Mutations in an antibody Fv against a mycobacterial ANTAR domain-containing protein

The target was an ANTAR domain-containing protein from Mycobacteriaceae.

Target sequence, possibly a single domain: MTLTLAGADQASRKTPATSTTDTERLQREVAQLRDKLAGQPVIEQAKGMLMQTFGLSSEQAFDVLRVLSQDSNVRLRRVACCVVDYWTRCGPRPDFDAAAEFLQTLRTGLRATVGDH

Starting Fv, with heavy (HC) and light (LC) chains each numbered sequentially: VH: QVQLVQSGAEVKKPGSSVKVSCKASGGNFLNYAISWVRQAPGQGLEWMGGIIIILGLTNYAQKFQGRVTITADESTSTAYMELSSLRSEDTAVYYCARAMAYKSPSSGRYKYTMSIWGQGTTVTVSS VL: QSALTQPASVSASPGQSITISCTGTSSDVRNLKYVSWYQQHPGKAPKLLIFDVSKRPSGVSHRFSGSKSGNTASLTISGLQAEDEADYYCSSSGSGGDKVFGTGTKVTVL

Backbone model:
Amino acid sequence: MTLTLAGADQASRKTPATSTTDTERLQREVAQLRDKLAGQPVIEQAKGMLMQTFGLSSEQAFDVLRVLSQDSNVRLRRVACCVVDYWTRCGPRPDFDAAAEFLQTLRTGLRATVGDH
Amino acid sequence: QVQLVQSGAEVKKPGSSVKVSCKASGGNFLNYAISWVRQAPGQGLEWMGGIIIILGLTNYAQKFQGRVTITADESTSTAYMELSSLRSEDTAVYYCARAMAYKSPSSGRYKYTMSIWGQGTTVTVSS
Amino acid sequence: QSALTQPASVSASPGQSITISCTGTSSDVRNLKYVSWYQQHPGKAPKLLIFDVSKRPSGVSHRFSGSKSGNTASLTISGLQAEDEADYYCSSSGSGGDKVFGTGTKVTVL
């Protein structure tokens, strides 16, 4: 994303109304970008765990997180946190039964979290 | 309602391969686990293997290891079972079934049961 | 490999009760973990009747009940009706998560 600020050379003069409106828009845009960046590390950690455990591509691992997020109506970053937390405690295992337990445990726990709100 | 519709009957020669399809409707296909079970004429049910769709993770019965391949195509909501190096003993009806997870109260663990079955596909292997 | 053993056939008159046994014959299925039962009419796909030893899916008649004692699981059909004439299979989880089916029991309503 290209963030366009009045450059340092042009920081001296803007009309108050135009400057205020542009500043508010840019501030919201920066906040949104910073929020996305703050969530990226844990998402990449969860993807890495899925990729290593199940031999998934980066895209497939992201799809697992996306489907879990959509099914539970929980933010992607939160799903990623739950994946990392689960496997930190339980250790990832690639066998069929362990995979079934992982998916169902997350689905049930994520849905309960939404119900608490 | 979840439904599984399988491909039609096939007649095959020994040594060839067969690929049976299982198209799902209803629900979210990526959340399915699909099992494959066959039944030779006059015989009982025999589990062949299964797949957890979202993970692409397969589990094959030892008897079929090396001859069976189970896959899924997300874009068409279809699972496939391919059996190679066919013999006359492979003549059977082949079923797909959606595995439903449940939490066992006695163990606290999640397990699968085959709750919804396709109509079956007859495969005949003859010279 | 491992098999669950069932009687080949069982018969009774309408209104009576029958019990079908399912016995694990190897170490893989010795404790009959997570037993399910399936009904299959001729030419039809199997239908789930019982899972986790004794649980009935919604829509399955109370006439079907399941239990387990030691290395033997049992399916009981009470109030036998003509439509109960079918083949019945137990299943259990083997080692490694494989499913194992029983040998099957033909129920005949006299």

All structures and binding effects described here were predicted by computation, and none was measured.

Variant 1. Predicted binding to the target under HC N31Q + HC L55A was severely impaired. In the starting design, HC N31 in CDR-H1 hydrogen-bonded to target D71 and R107, while HC L55 in CDR-H2 lay against target F54 and L103. The variant could not be placed reliably on the target. A longer amide may have misaligned the hydrogen bonds, or alanine may have left a hydrophobic gap, but the effects were not separated. The starting sequence remained the working design.

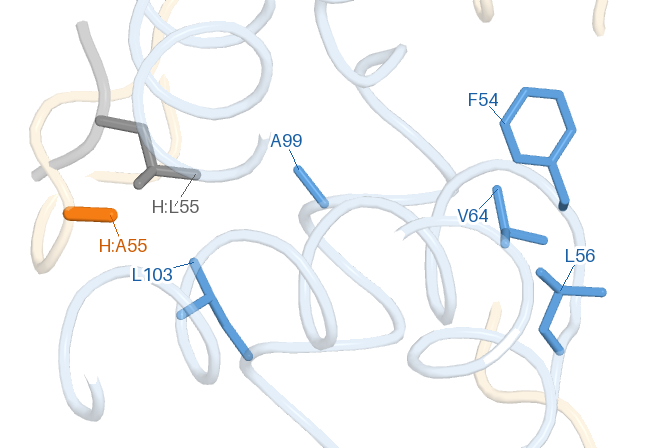
HC L55A near target F54, V64 and L103, with the old side chain gray, the new one orange and target residues blue. Dashes in these pictures mark polar contacts in a single prediction; some don't hold up in repeat predictions, and the text doesn't count them.

Variant 2. With LC G97S in place, the binder was predicted to outbind the working design. The glycine in CDR-L3 had only grazed target D97, whereas serine hydrogen-bonded to it, and HC L30 also gained contact with target V67. A small hydroxyl donor suits a carboxylate, which plausibly explained the gain. LC G97S was carried forward.

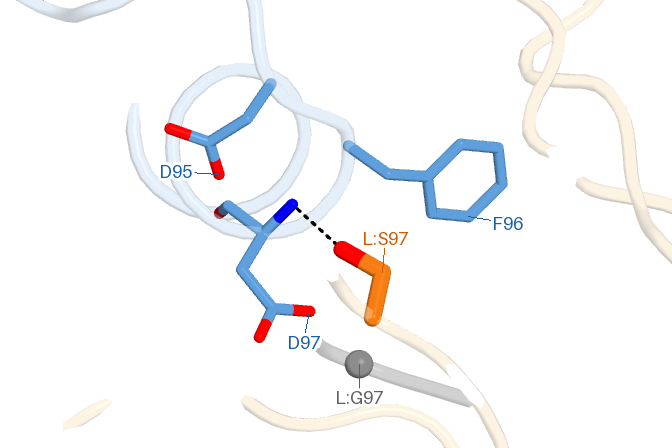
LC G97S beside target D95, F96 and D97.

Variant 3. Under HC L57F, computed affinity for the target went down sharply. HC L57 in CDR-H2 had rested against target F54, and the phenylalanine variant yielded no trustworthy bound structure. Both side chains are hydrophobic, so the larger, rigid ring probably fitted the available space poorly. Leucine was kept.

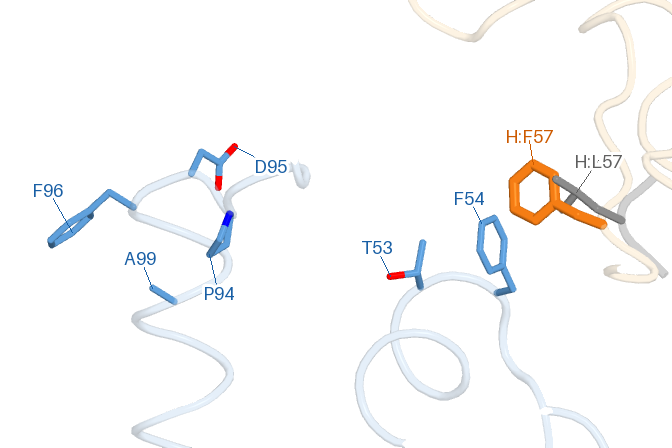
HC L57F among target F54, P94, F96 and A99.

Variant 4. Under HC Y110S + LC S97L, the modelled affinity of this binder did not move appreciably. HC Y110 in CDR-H3 had contacted target E101 and Q104 and hydrogen-bonded to T108. Serine kept the E101 and Q104 contacts, including a backbone hydrogen bond to E101, and exchanged the T108 bond for another to E101. LC L97 gave up the bond to target D97 and leaned on F96. Elsewhere, HC K103 gained a salt bridge to target E101, and HC A101 lost contact with target Q104. Gains and losses may have cancelled, and neither mutation was kept.

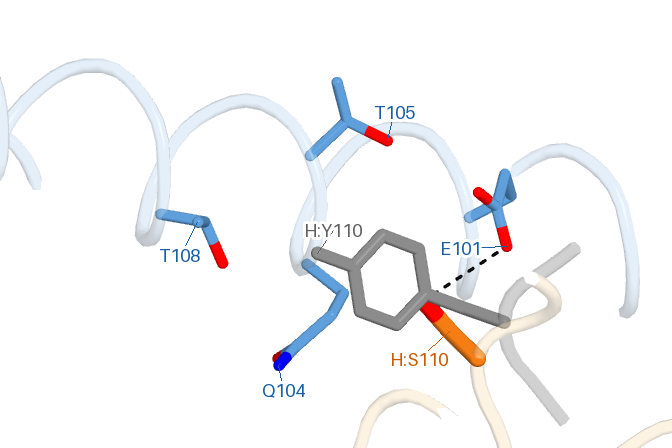
HC Y110S with target E101, Q104, T105 and T108.

Variant 5. Binding under HC L55Y + HC Y110A was predicted to be greatly impaired. HC L55 had been nestled among target F54, V64 and L103, and HC Y110 had engaged target E101, Q104 and T108. No dependable complex emerged. Since HC 110 had accepted a small residue in variant 4, a bulky, polar-tipped tyrosine at HC 55 was the likelier cause, though it was not tested alone. The working design was unchanged.

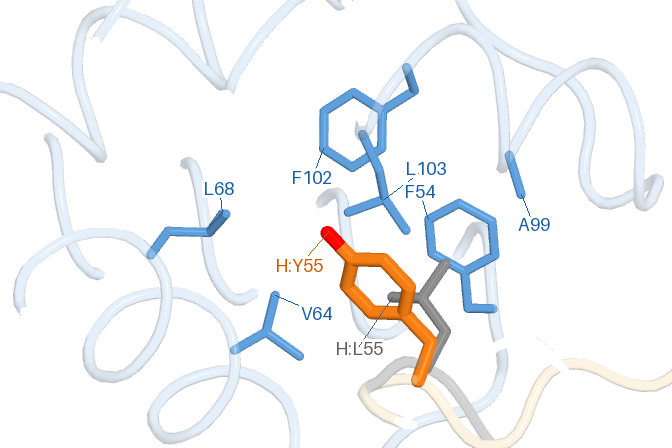
HC L55Y, laid onto the earlier design's pose, with target F54, V64, L68 and L103.

Variant 6. With HC I52V in place, the binder was predicted to underperform the working design by a wide margin. HC I52 in CDR-H2 had spanned target F96, A99 and A100, but valine reached only F96. New contacts from HC L57 to target P94 and D95, and from HC Y110 to target A100, did not compensate. Isoleucine's extra carbon seemed necessary to fill the space beside the small target alanines, and it was retained.

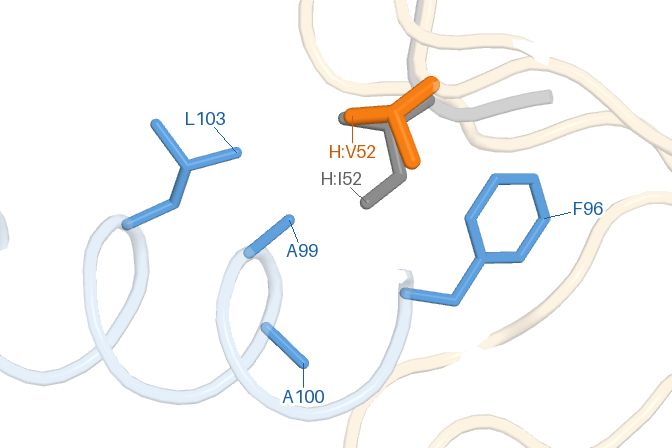
HC I52V facing target F96, A99, A100 and L103.

Variant 7. Under HC S115D + LC S97G, predicted affinity for the target went down. HC 115 in CDR-H3 made no persistent target contact as either residue. Restoring glycine at LC 97 replaced the hydrogen bond to target D97 with glancing contact to F96 and D97. HC I52 lost target A99, while HC L57 gained target P94 and D95 and HC Y110 gained target A100. The decline was consistent with undoing variant 2, although the added charge could have contributed. Both mutations were dropped.

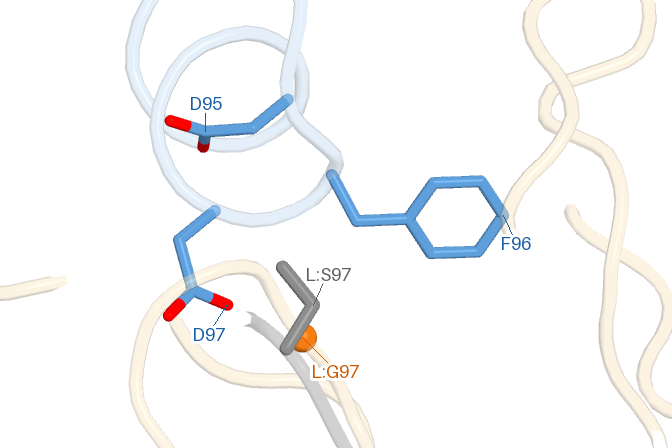
LC S97G beside target D95, F96 and D97.

Variant 8. Under HC N59I, the computed affinity of this binder moved steeply downward. HC 59 in CDR-H2 touched target F96 both before and after, so the contacts did not explain the loss. Greater hydrophobicity beside an aromatic ring was no guarantee of a better fit. Asparagine stayed.

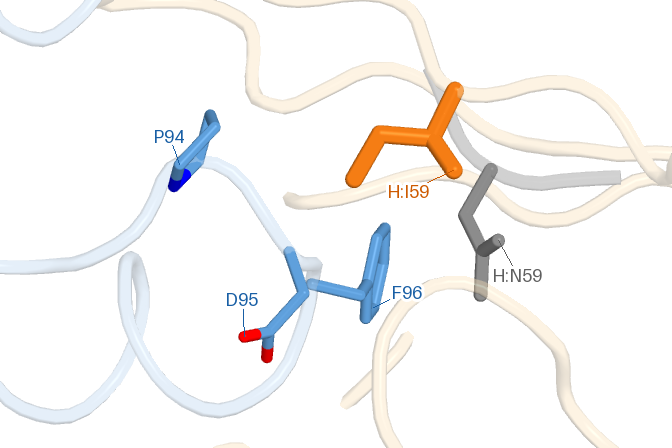
HC N59I next to target P94, D95 and F96.

Variant 9. Modelled binding under HC I52T was strongly impaired. Threonine kept contact with target A99 but lost F96 and A100. HC A33 and HC W47 now met target F96, and HC L57 reached target P94, suggesting a shifted interface. Threonine is as short as valine and also brings a hydroxyl into nonpolar surroundings, so it probably filled this site poorly. It was not adopted.

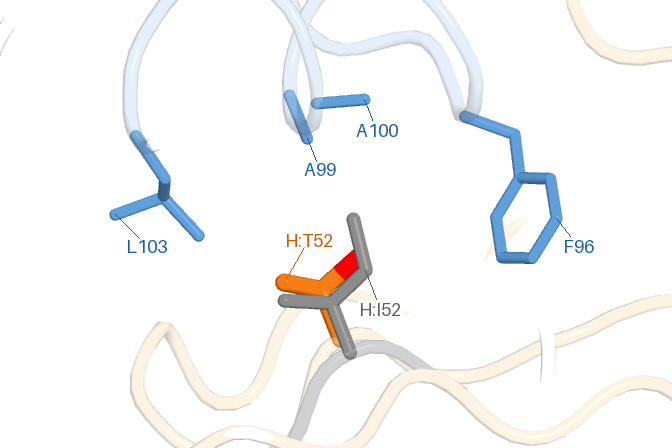
HC I52T with target F96, A99, A100 and L103.

Variant 10. With HC I52K in place, the binder was expected to fall far short of the working design. Where isoleucine had covered target F96, A99 and A100, lysine gave no credible binding arrangement. Burying a charge against these nonpolar side chains would mean shedding water without gaining a partner, a likely reason for the loss. The mutation was discarded.

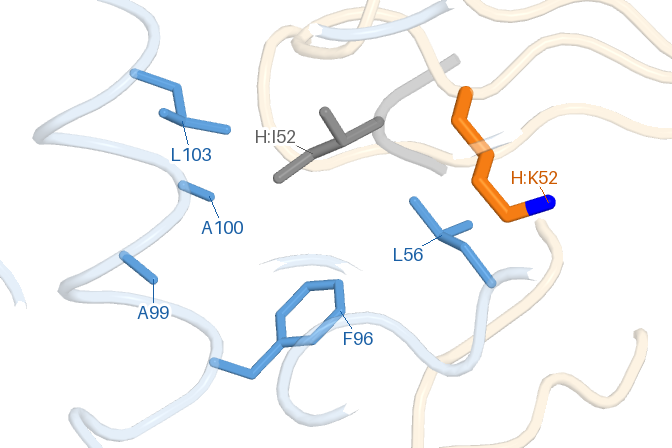
HC I52K near target L56, F96, A99, A100 and L103.

Variant 11. Under HC I51P, predicted affinity for the target fell a long way. HC I51 in CDR-H2 had only brushed target F96, yet the variant's position on the target became uncertain. Proline restricts the backbone and lacks an amide hydrogen, so it may have distorted the segment presenting HC I52, I54 and L55. The working design stood.

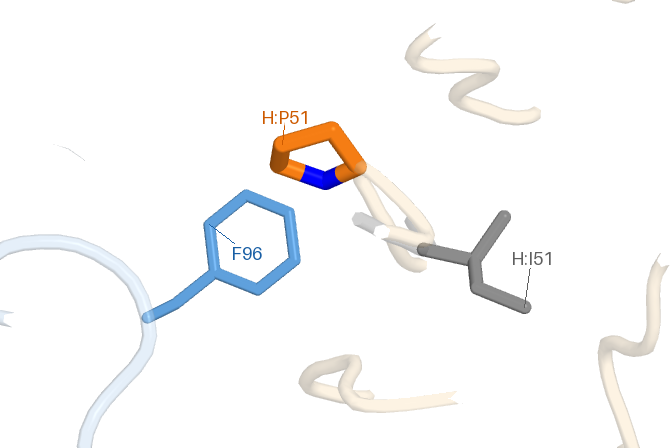
HC I51P, laid onto the earlier design's pose, with target F96.

Variant 12. Under LC G94D, the modelled affinity of this binder moved upward. Neither glycine nor aspartate at this CDR-L3 position held a lasting contact with the target, so the contacts offered no explanation. Replacing a flexible glycine might have steadied the loop, but that remained conjecture. LC G94D joined LC G97S in the working design.

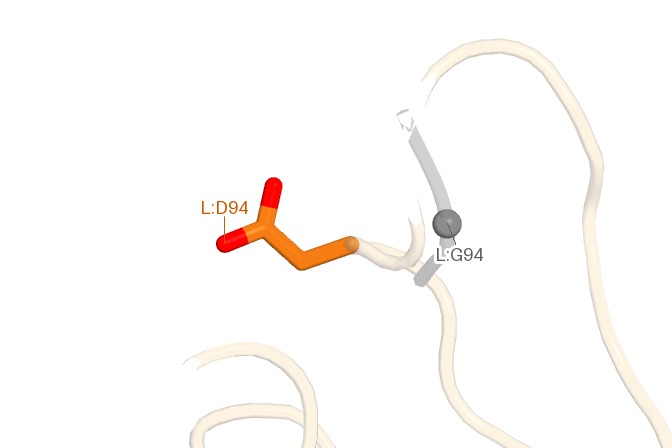
LC G94D, with the old binder laid onto the new pose and no target residue near enough to draw.

Variant 13. Predicted binding under HC L30R was essentially preserved. Arginine in CDR-H1 kept leucine's contact with target V67, presumably through its aliphatic stem, and added a hydrogen bond to target Q70. HC N28 also gained one to target D71. Such bonds compete with water, which may be why they brought no clear benefit. The mutation was not carried forward from this variant.

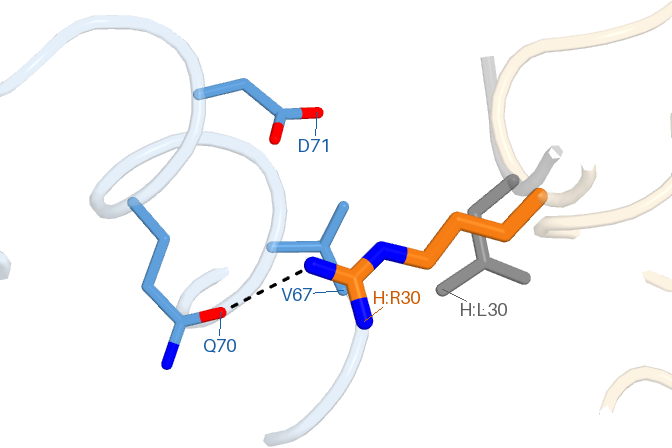
HC L30R alongside target V67, Q70 and D71.

Variant 14. With HC L30R + HC A33L in place, the binder was computed to outbind the working design. HC A33 in CDR-H1 had made no stable target contact, whereas leucine reached target F96. HC R30 again touched target V67 but now formed a salt bridge with D63. HC N28 gained a hydrogen bond to target D71, and HC Y112 gained one to the backbone of target A100. Comparison with variant 13 pointed to HC A33L, probably through added nonpolar contact with the ring, although its benefit might have depended on the arginine. Both mutations entered the working design.

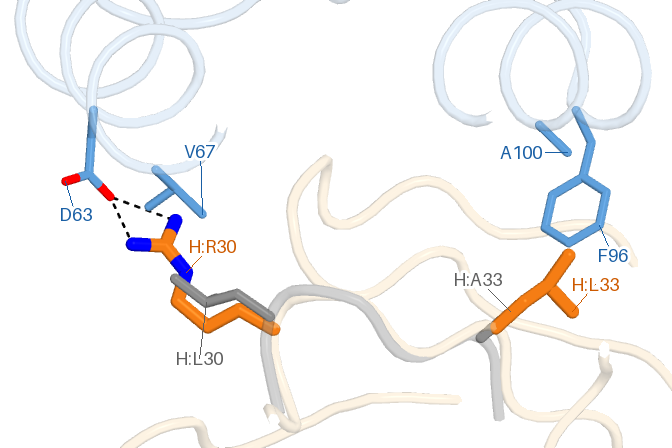
HC L30R + HC A33L with target D63, V67, F96 and A100.

Variant 15. Under HC R30G + HC L33A, expected affinity for the target dropped heavily. Glycine lost the salt bridge to target D63 and the contact with V67, merely skimming R107, and alanine no longer reached target F96. A new hydrogen bond and contact between LC S95 and target D97 did not make up the difference. Shortening both side chains probably loosened the hold of CDR-H1, though their shares were unknown. HC R30 and L33 were kept.

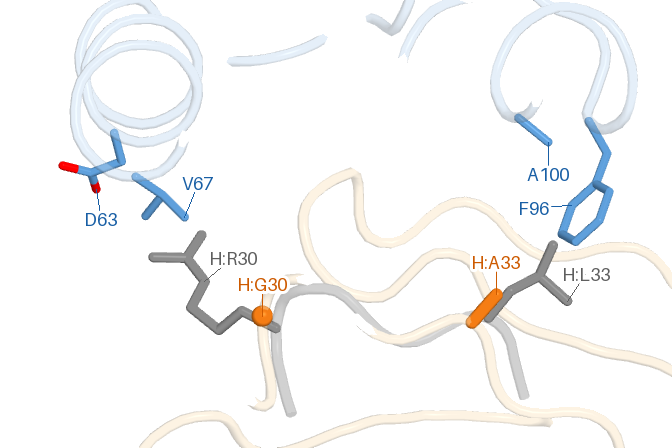
HC R30G + HC L33A with target D63, V67, F96 and A100.

Variant 16. Under HC I52Q, the predicted affinity of this binder moved far downward. Glutamine touched target F96 and L103 but left A99 and A100. HC N28 and N31 lost their hydrogen bonds to target D71, which paired with HC R30 instead. HC I54 shifted from target V64 to L68, and HC L55 picked up target A99. A polar amide in this hydrophobic patch seemed to disturb the fit well beyond its own position. Isoleucine remained.

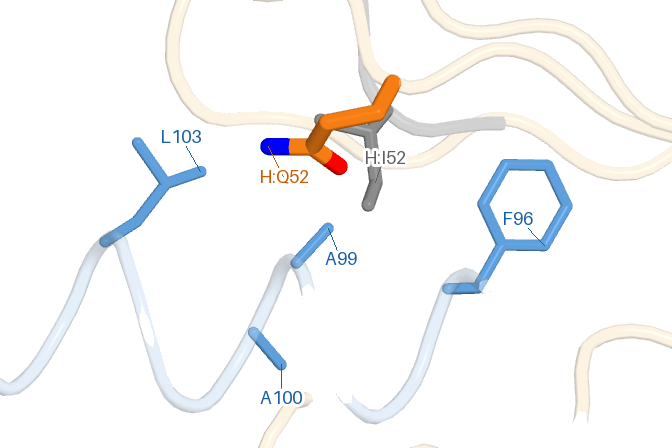
HC I52Q facing target F96, A99, A100 and L103.

Variant 17. Computed binding under HC R109H was roughly preserved. HC R109 in CDR-H3 had lain against target E101 and formed a salt bridge with it. Histidine maintained the contact and supplied a hydrogen bond, suggesting that either polar partner could serve this carboxylate. The working design kept arginine.

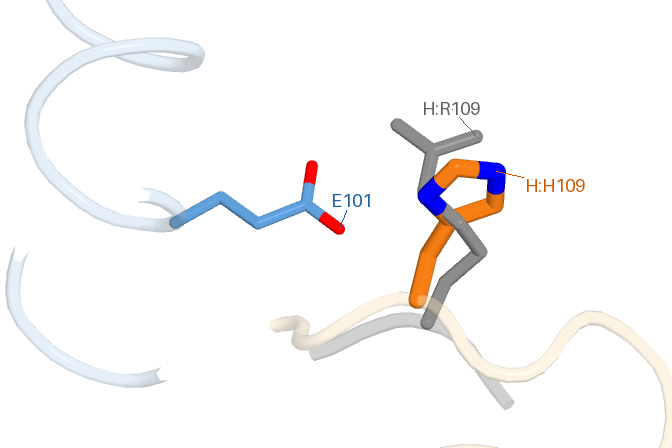
HC R109H beside target E101.

The best design overall was variant 14, which carried HC L30R + HC A33L + LC G94D + LC G97S. It was predicted to bind far better than the starting Fv, and its interface was modelled with confidence.

Final sequence: VH: QVQLVQSGAEVKKPGSSVKVSCKASGGNFRNYLISWVRQAPGQGLEWMGGIIIILGLTNYAQKFQGRVTITADESTSTAYMELSSLRSEDTAVYYCARAMAYKSPSSGRYKYTMSIWGQGTTVTVSS VL: QSALTQPASVSASPGQSITISCTGTSSDVRNLKYVSWYQQHPGKAPKLLIFDVSKRPSGVSHRFSGSKSGNTASLTISGLQAEDEADYYCSSSDSGSDKVFGTGTKVTVL

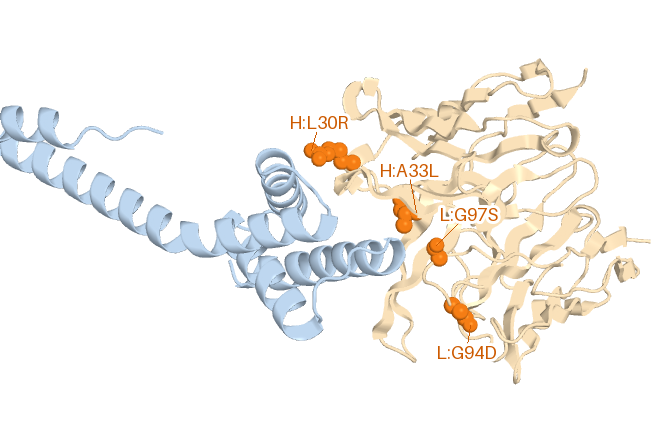
The whole final complex, with the target pale blue, the binder pale orange and side chains that differ from the start as orange spheres.

The predictions favored a closely fitted hydrophobic center. HC I52 covered target F96, A99 and A100, while HC I54, L55 and L57 together met target F54, V64, V67, F96 and L103. Medium-sized aliphatic side chains suited this surface, with isoleucine preferred over every alternative tried at HC 52. Beside target F96, leucine was favored at HC 33, in company with HC R30, and asparagine at HC 59.

Around that center, the favored design offered polar partners to the target's acidic residues: HC R30 for D63, HC N28 and N31 for D71, HC R109 for E101 and LC K99 for D97. Serine was favored over glycine at LC 97, although its hydrogen bond was not among the final contacts, and aspartate at LC 94 helped without any steady contact. CDR-H3 appeared more forgiving, accepting histidine at HC 109 and, alongside LC S97L, serine at HC 110.

The predictions argued against shorter, polar or charged residues at HC 52, phenylalanine at HC 57, isoleucine at HC 59 and proline at HC 51. They also disfavored trimming HC 30 and 33 together and, on the evidence of paired mutations only, replacing HC L55 with a much smaller or larger side chain.